# Antibody variants against a MarR family transcriptional regulator

The surface covered by the binder consisted mostly of loops, bordered by part of a helix and a short stretch of strand. It belonged to a MarR family transcriptional regulator from Actinomycetes, and it mixed arginines, lysines and histidines with a nonpolar patch of leucine, tryptophan and proline. The binder was an antibody Fv. All structures and binding effects described here came from computation, and none from measurement.

Target sequence: MAEKHRVRLARVYTEPESGEGQRVLADRLWPRGLKKTDPRVGQWLPAVAPSTELRHWYDHKPERFDEFAARYTHELQSGEEAAALDELRSLVSAGPVTLVTATRDVELSHLTVLAKLLG

Starting Fv: VH: EVQLVESGAEVKKPGSSVKVSCKASGYTFTYHAMHWVRQAPGQGLEWMGGIDFYPVELYYAQKFQGRVTITADESTSTAYMELSSLRSEDTAVYYCARIPEYSPYVMDVWGQGTTVTVSS VL: QSALTQPASVSGSLGQSVTISCTGTSSNIGFGHVVSWYQQHPGKAPNLMIYENNRASGVSNRFSGSKSGNTASLTISGLQAEDEADYYCSSPDINFKTVFGGGTKLTVL

The two are predicted to dock like this:
Amino acid sequence: MAEKHRVRLARVYTEPESGEGQRVLADRLWPRGLKKTDPRVGQWLPAVAPSTELRHWYDHKPERFDEFAARYTHELQSGEEAAALDELRSLVSAGPVTLVTATRDVELSHLTVLAKLLG
Amino acid sequence: EVQLVESGAEVKKPGSSVKVSCKASGYTFTYHAMHWVRQAPGQGLEWMGGIDFYPVELYYAQKFQGRVTITADESTSTAYMELSSLRSEDTAVYYCARIPEYSPYVMDVWGQGTTVTVSS
Amino acid sequence: QSALTQPASVSGSLGQSVTISCTGTSSNIGFGHVVSWYQQHPGKAPNLMIYENNRASGVSNRFSGSKSGNTASLTISGLQAEDEADYYCSSPDINFKTVFGGGTKLTVL
Repeated sequence: MAEKHRVRLARVYTEPESGEGQRVLADRLWPRGLKKTDPRVGQWLPAVAPSTELRHWYDHKPERFDEFAARYTHELQSGEEAAALDELRSLVSAGPVTLVTATRDVELSHLTVLAKLLG
Repeated sequence: EVQLVESGAEVKKPGSSVKVSCKASGYTFTYHAMHWVRQAPGQGLEWMGGIDFYPVELYYAQKFQGRVTITADESTSTAYMELSSLRSEDTAVYYCARIPEYSPYVMDVWGQGTTVTVSS
Repeated sequence: QSALTQPASVSGSLGQSVTISCTGTSSNIGFGHVVSWYQQHPGKAPNLMIYENNRASGVSNRFSGSKSGNTASLTISGLQAEDEADYYCSSPDINFKTVFGGGTKLTVL
């Protein structure tokens, strides 16, 4: 079994719990209602988020999730998204990480794709 | 497709109240916010306030604080805006607009508008 | 007295390009919040045209948006008669309240 820290997923609006480790906001846009200093965000890594076009095409429609995951995984293979994913891998190697998003349905979000790639 | 359908035009006397409804269809009602914008004749767009869901948050423009009440009924996918103590300057078209979860500062779908006329 | 300043009017000839400016402050546009643009024809609801650097679904590629510092811009190329309308920019403030610009009337000559 690989020695890796656990990756957890949460909505950004939940209160941090002990043992969650470093919170990383993986959204392109800043969450509504959170001041820039809000500790629930932790580190903001917008470059790892899906492109605007892909996010709007997906529209959180469950029937599109498999195609969304494939296209998002492809985006993460180059450019700023790849560099941001590498930064995220470094954080996971250093300790526990909780990925956070403003998206209500975390299981149908891009965080689920990131967790698979980090696992 | 996403649609927002507002209630019909209203003529009101000064001092009364108006409650405009906005029925949403084509999406899961509580996944996206609903905000209200008005436009007086010949004037620009003026944000009044809105309701976000999960967690539920209410926002009111300072100008309307104390006179506007924004509510929603999840079971009917309908948002409401009630403006009290009406004055002639409240004569305007009142729009509901959706703010999508994935673009939280953008009004991507608008209702057709509800004309409210306040006259004695 | 909107916190987002737009020219009251702009004009351009058929086939030309125009740019509509939207100037804010460090607490809205300069803070890095999303800027959106809406088109409104007389008697109609506003219609989303631009959000961030992207066109809304069904919007002609003649429309483009950009942002630098405290200023956002909407550029319309290849002006057509139907582009004659009012245009509004919008951005949240630091307290997440929506702010609209005062609007710009575009006249196509």

Binder residues carry the prefix VH or VL, and unprefixed residues belong to the target. Numbering is sequential along each chain and follows no antibody convention. Each round ranked a variant against the working design, the best one up to that point.

## Round 1: phenylalanine in place of VH Tyr105

With phenylalanine in place of VH Tyr105, the predicted hold on the target loosened, and the edit was dropped. This CDR-H3 tyrosine had rested against Arg32 and hydrogen-bonded to the backbone of Trp30 and Pro31. The variant could not be placed reliably, so its contacts were unknown. Since phenylalanine lacks only the hydroxyl, that group probably helped fix the ring to the target loop.

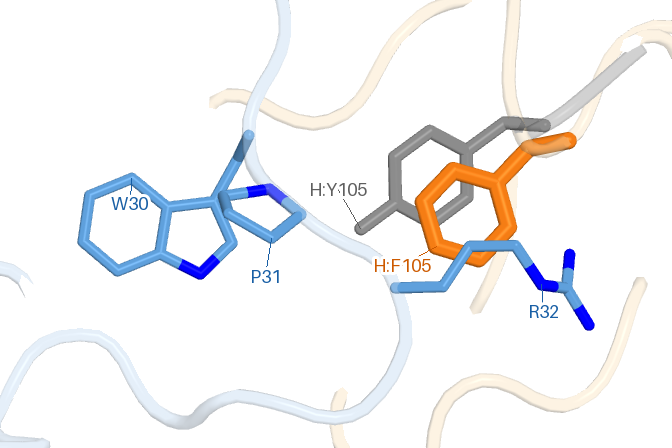
Phenylalanine (orange) in place of VH Tyr105 (gray), with target Trp30, Pro31 and Arg32 in blue. Throughout, dashed lines are the polar contacts of just the one model drawn; the text goes by what most predictions agree on, which may be fewer bonds.

## Round 2: arginine in place of VH Tyr54

Following the edit to arginine in place of VH Tyr54, the target was predicted to be bound about as well as before, and tyrosine stayed. Both CDR-H2 residues made a backbone hydrogen bond to Arg11 and lay against Arg104. Arginine gave up the packing on Arg11 and brought a like charge near Arg104, apparently at little cost.

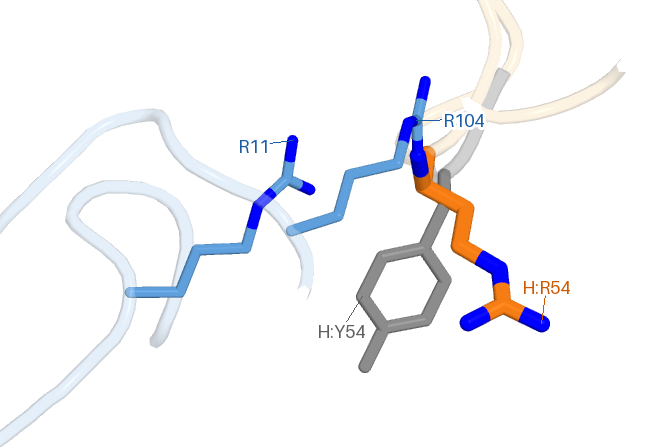
Arginine in place of VH Tyr54, with target Arg11 and Arg104.

## Round 3: leucine in place of VL Phe96

For leucine in place of VL Phe96, computed binding was essentially unchanged, and the edit was not kept. In CDR-L3, leucine still covered Trp30, Gly33 and Leu34 but no longer reached Lys35. VL Phe31 gained contact with Trp30, while hydrogen bonds from VH Thr30 to Arg104 and from VH Tyr105 to Trp30 disappeared. A smaller hydrophobic side chain seemed adequate for this patch.

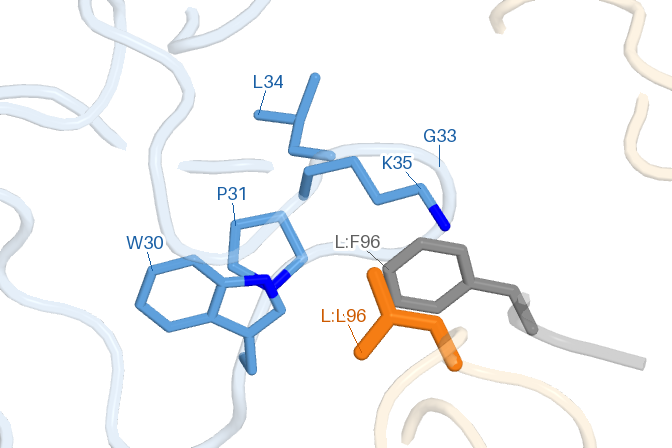
Leucine in place of VL Phe96, with target Trp30, Pro31, Gly33, Leu34 and Lys35.

## Round 4: isoleucine in place of VL Phe31

With isoleucine in place of VL Phe31, the modelled hold stayed about the same, and the working design stood. The CDR-L1 ring had leaned on Lys36, which isoleucine only grazed. Packing against that flexible lysine probably contributed little.

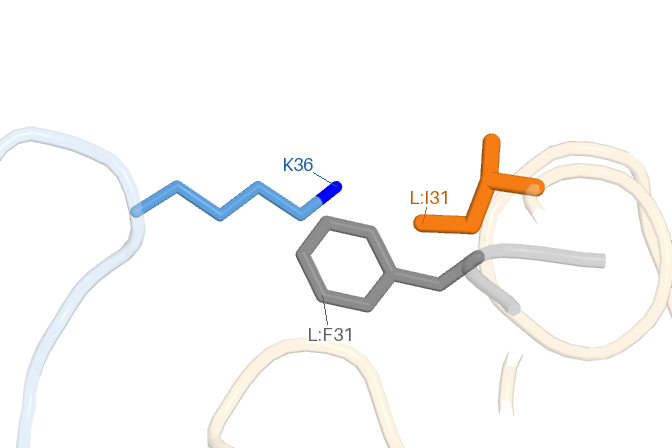
Isoleucine in place of VL Phe31, with target Lys36.

## Round 5: histidine in place of VL Glu52

Once histidine stood in place of VL Glu52, the target was expected to be bound about as well as by the working design, which kept glutamate. Histidine preserved this CDR-L2 position's contact with Leu29 but lost the hydrogen bond to Thr52 and the salt bridge to Arg55. VH Tyr102 also lost its bond to Arg55 and its contact with His60, and VH Tyr105 exchanged a bond to the Trp30 backbone for one to Gly33. The lost polar pairings may have been worth little because water competes for such groups.

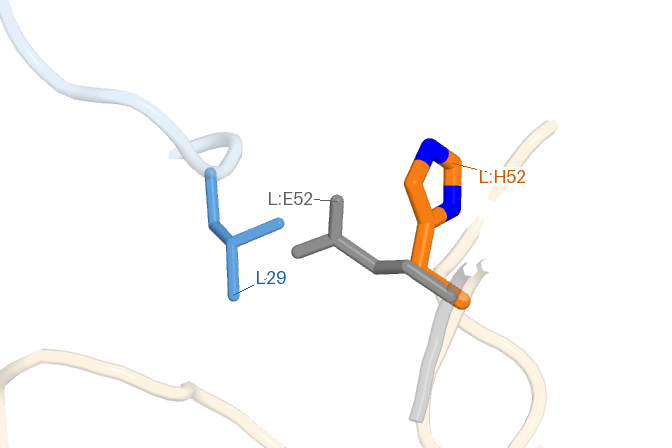
Histidine in place of VL Glu52, with target Leu29 and the old binder superimposed on the new pose.

## Round 6: aspartate in place of VH Tyr102

For aspartate in place of VH Tyr102, predicted binding remained roughly level, and the edit was set aside. The CDR-H3 tyrosine had spread across Arg55, His56, Asp59 and His60, hydrogen-bonding to Asp59 and, through its backbone, to Arg55. Aspartate engaged only Arg55, now with a salt bridge. Elsewhere, VL Val34 left Leu29, and hydrogen bonds from VH Tyr105 to Trp30 and from VL Glu52 to Thr52 were lost. The new charge pair plausibly offset these losses.

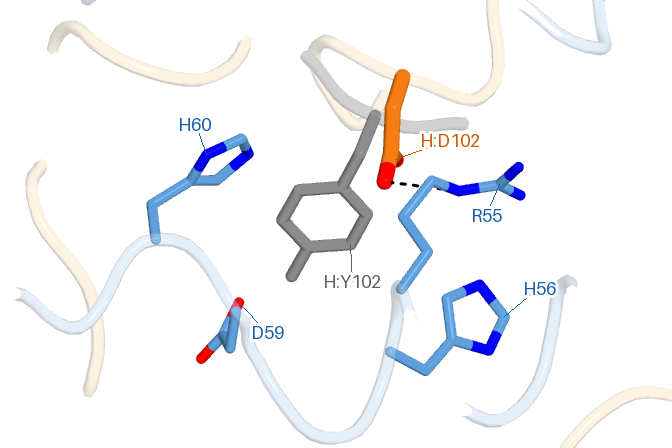
Aspartate in place of VH Tyr102, with target Arg55, His56, Asp59 and His60.

## Round 7: leucine in place of VH Pro104

With leucine in place of VH Pro104, the computed hold weakened, so proline was retained. It had sat against Leu29 and Arg32, with its backbone hydrogen-bonded to Arg32. No trustworthy arrangement emerged for the variant. Proline's constrained ring may have shaped CDR-H3 for that bond in a way that the bulkier, more flexible leucine could not.

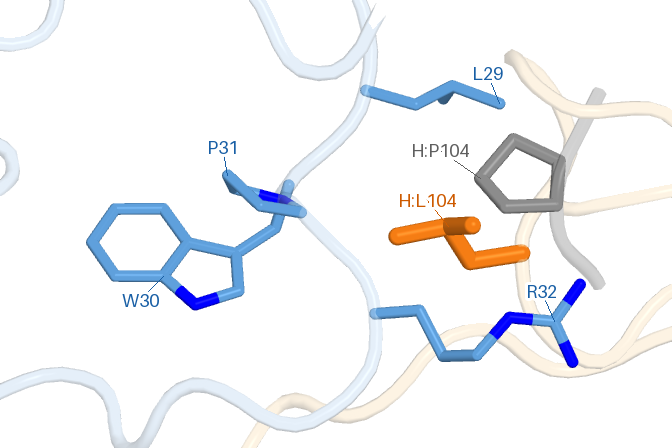
Leucine in place of VH Pro104, with target Leu29, Trp30, Pro31 and Arg32.

## Round 8: isoleucine in place of VH Glu57

Following the edit to isoleucine in place of VH Glu57, the target was predicted to be bound far better, and the variant became the working design. The CDR-H2 glutamate had made no lasting target contact, and isoleucine merely brushed Arg32 and Gly33. VH Tyr59, however, now settled against Arg32, and VH Glu101 took over His60 from VH Tyr102, adding a hydrogen bond.

Isoleucine's own contacts seemed too light to explain so large a change. The edit may have spared the cost of stripping water from an unpaired carboxylate, while allowing neighbouring side chains to fit better.

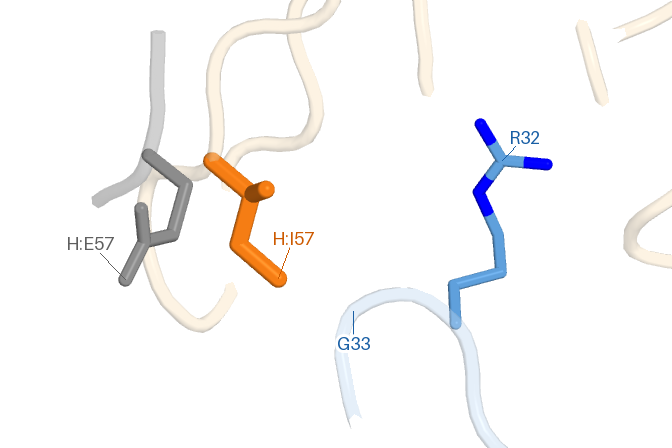
Isoleucine in place of VH Glu57, with target Arg32 and Gly33.

## Round 9: alanine in place of VL Gly32

For alanine in place of VL Gly32, modelled binding improved on the working design, and the edit was carried forward. Neither CDR-L1 residue touched the target consistently. VL Phe96 gained packing on Arg32 and Gly33, while the framework residue VL Tyr51 lost contact with Thr52. Alanine restricts the backbone more than glycine does, so it may have acted indirectly by steadying the loop.

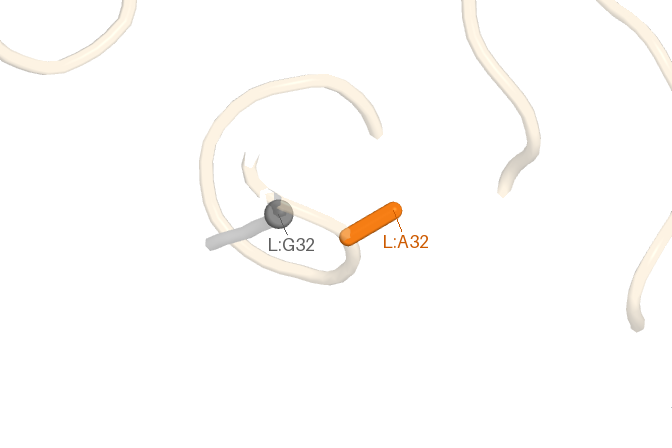
Alanine in place of VL Gly32, with no target residue near enough to be drawn.

## Round 10: threonine in place of VL Pro92

With threonine in place of VL Pro92, the predicted hold tightened, and the edit joined the working design. This CDR-L3 position had no stable target contact before or after. VH Thr30 gained a hydrogen bond to Arg104, but packing was lost between VH Tyr59 and Arg32, VH Tyr102 and Asp59, and VL Tyr51 and His56. These shifts did not explain the gain, though a more comfortable loop conformation was one possibility.

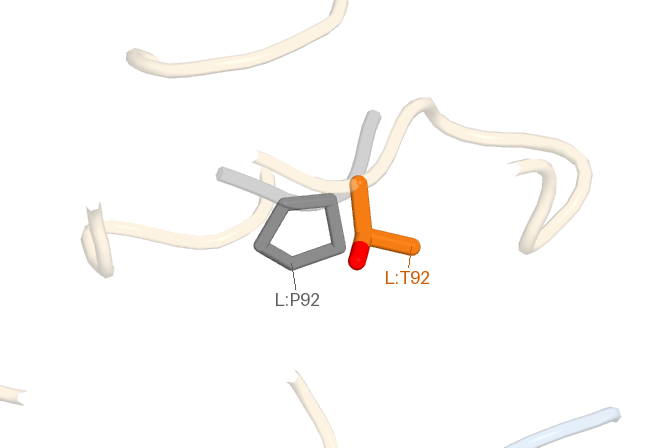
Threonine in place of VL Pro92, with no target residue close enough to appear.

## Round 11: glycine in place of VH Tyr54

After glycine was put in place of VH Tyr54, the target was expected to be bound about equally well, and the working design was unaltered. The backbone hydrogen bond to Arg11 survived. Arg104 lost both the ring's packing and its bond from VH Thr30, while VL Glu52 gained contact with Leu29. Together with the arginine variant, this suggested that the side chain here mattered little.

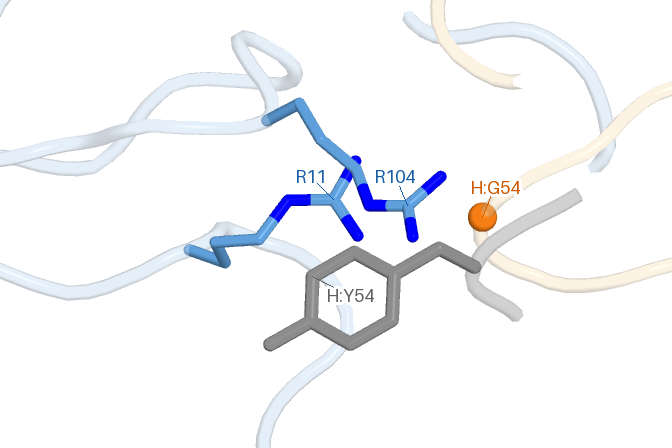
Glycine in place of VH Tyr54, with target Arg11 and Arg104.

## Round 12: phenylalanine in place of VH His35

For phenylalanine in place of VH His35, computed binding deteriorated sharply, and the edit was rejected. This CDR-H1 histidine had hydrogen-bonded to Arg32 in the starting design, though it only skimmed that residue in the working design. Phenylalanine made no persistent contact, and VH Asp52 lost its packing on Arg32, while VH Tyr102 gained packing on Arg55. A larger ring unable to hydrogen-bond probably disturbed the polar surroundings of Arg32.

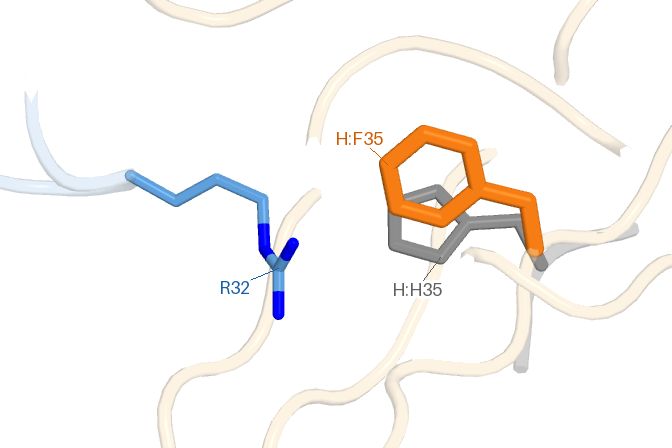
Phenylalanine in place of VH His35, with target Arg32.

## Round 13: arginine in place of VH Ile99

With arginine in place of VH Ile99, the modelled hold loosened greatly, and isoleucine stayed. The CDR-H3 isoleucine had lightly touched Arg32, whereas arginine found no regular partner on the target. VH Pro104 lost its backbone bond to Arg32, VL Val34 left Leu29, and VL Ile94 replaced VL Phe96 against Trp30. A long, positive side chain so near Arg32 probably both crowded and repelled it.

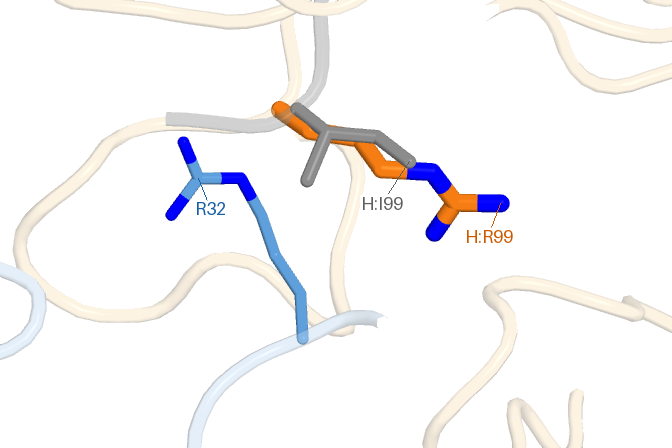
Arginine in place of VH Ile99, with target Arg32.

## Round 14: aspartate in place of VH Tyr31

Following the edit to aspartate in place of VH Tyr31, the target was predicted to be bound much as before, and the edit was not adopted. The CDR-H1 ring's packing on Arg104 and Asp105 gave way to a salt bridge with Arg104. VH Tyr54 also gained a hydrogen bond to Arg104, and VH Glu101 a salt bridge to Arg55. As in round 6, packing and charge pairing seemed to trade about evenly.

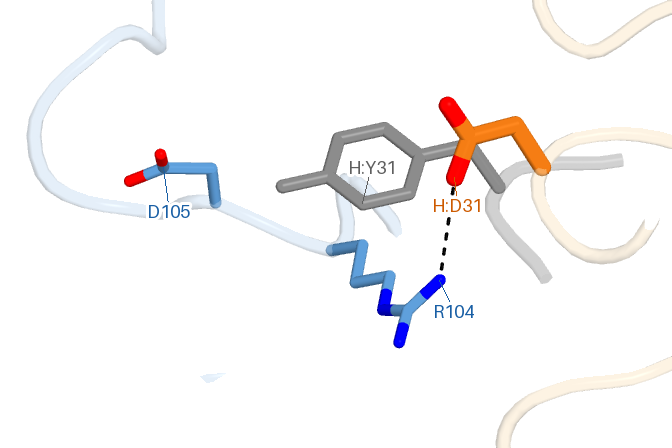
Aspartate in place of VH Tyr31, with target Arg104 and Asp105.

## The final design

The best design was that of round 10, with isoleucine in place of VH Glu57, alanine in place of VL Gly32 and threonine in place of VL Pro92. Its predicted binding was far better than that of the starting Fv, and its interface was modelled with confidence.

Final Fv: VH: EVQLVESGAEVKKPGSSVKVSCKASGYTFTYHAMHWVRQAPGQGLEWMGGIDFYPVILYYAQKFQGRVTITADESTSTAYMELSSLRSEDTAVYYCARIPEYSPYVMDVWGQGTTVTVSS VL: QSALTQPASVSGSLGQSVTISCTGTSSNIGFAHVVSWYQQHPGKAPNLMIYENNRASGVSNRFSGSKSGNTASLTISGLQAEDEADYYCSSTDINFKTVFGGGTKLTVL

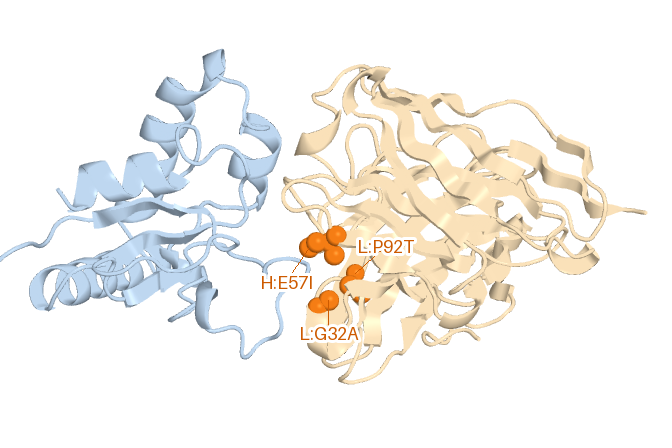
The whole final complex, with the target pale blue, the binder pale orange and the side chains that differ from the start as orange spheres.

## What the target wanted from a binder

The predictions favored, above all, a close fit around the target loop from Leu29 to Leu34, centred on Arg32. VH Asp52 supplied a salt bridge to that arginine, although it was never varied. Proline was preferred at VH 104 and a hydroxyl-bearing ring at VH 105. Beside them, the models favored polar histidine at VH 35 and uncharged isoleucine at VH 57 and VH 99. Either phenylalanine or leucine served as the hydrophobic cover at VL 96. Away from direct contact, alanine at VL 32 and threonine at VL 92 ranked higher, perhaps through loop shape.

The rest of the interface was more tolerant. The edits tried at VH 31, VH 54, VH 102, VL 31 and VL 52 left predicted binding about the same, even when they added salt bridges. The changes to avoid, by these predictions, all lay around Arg32: a positive charge at VH 99, a nonpolar ring at VH 35, glutamate at VH 57, and loss of either VH Pro104 or the hydroxyl of VH Tyr105.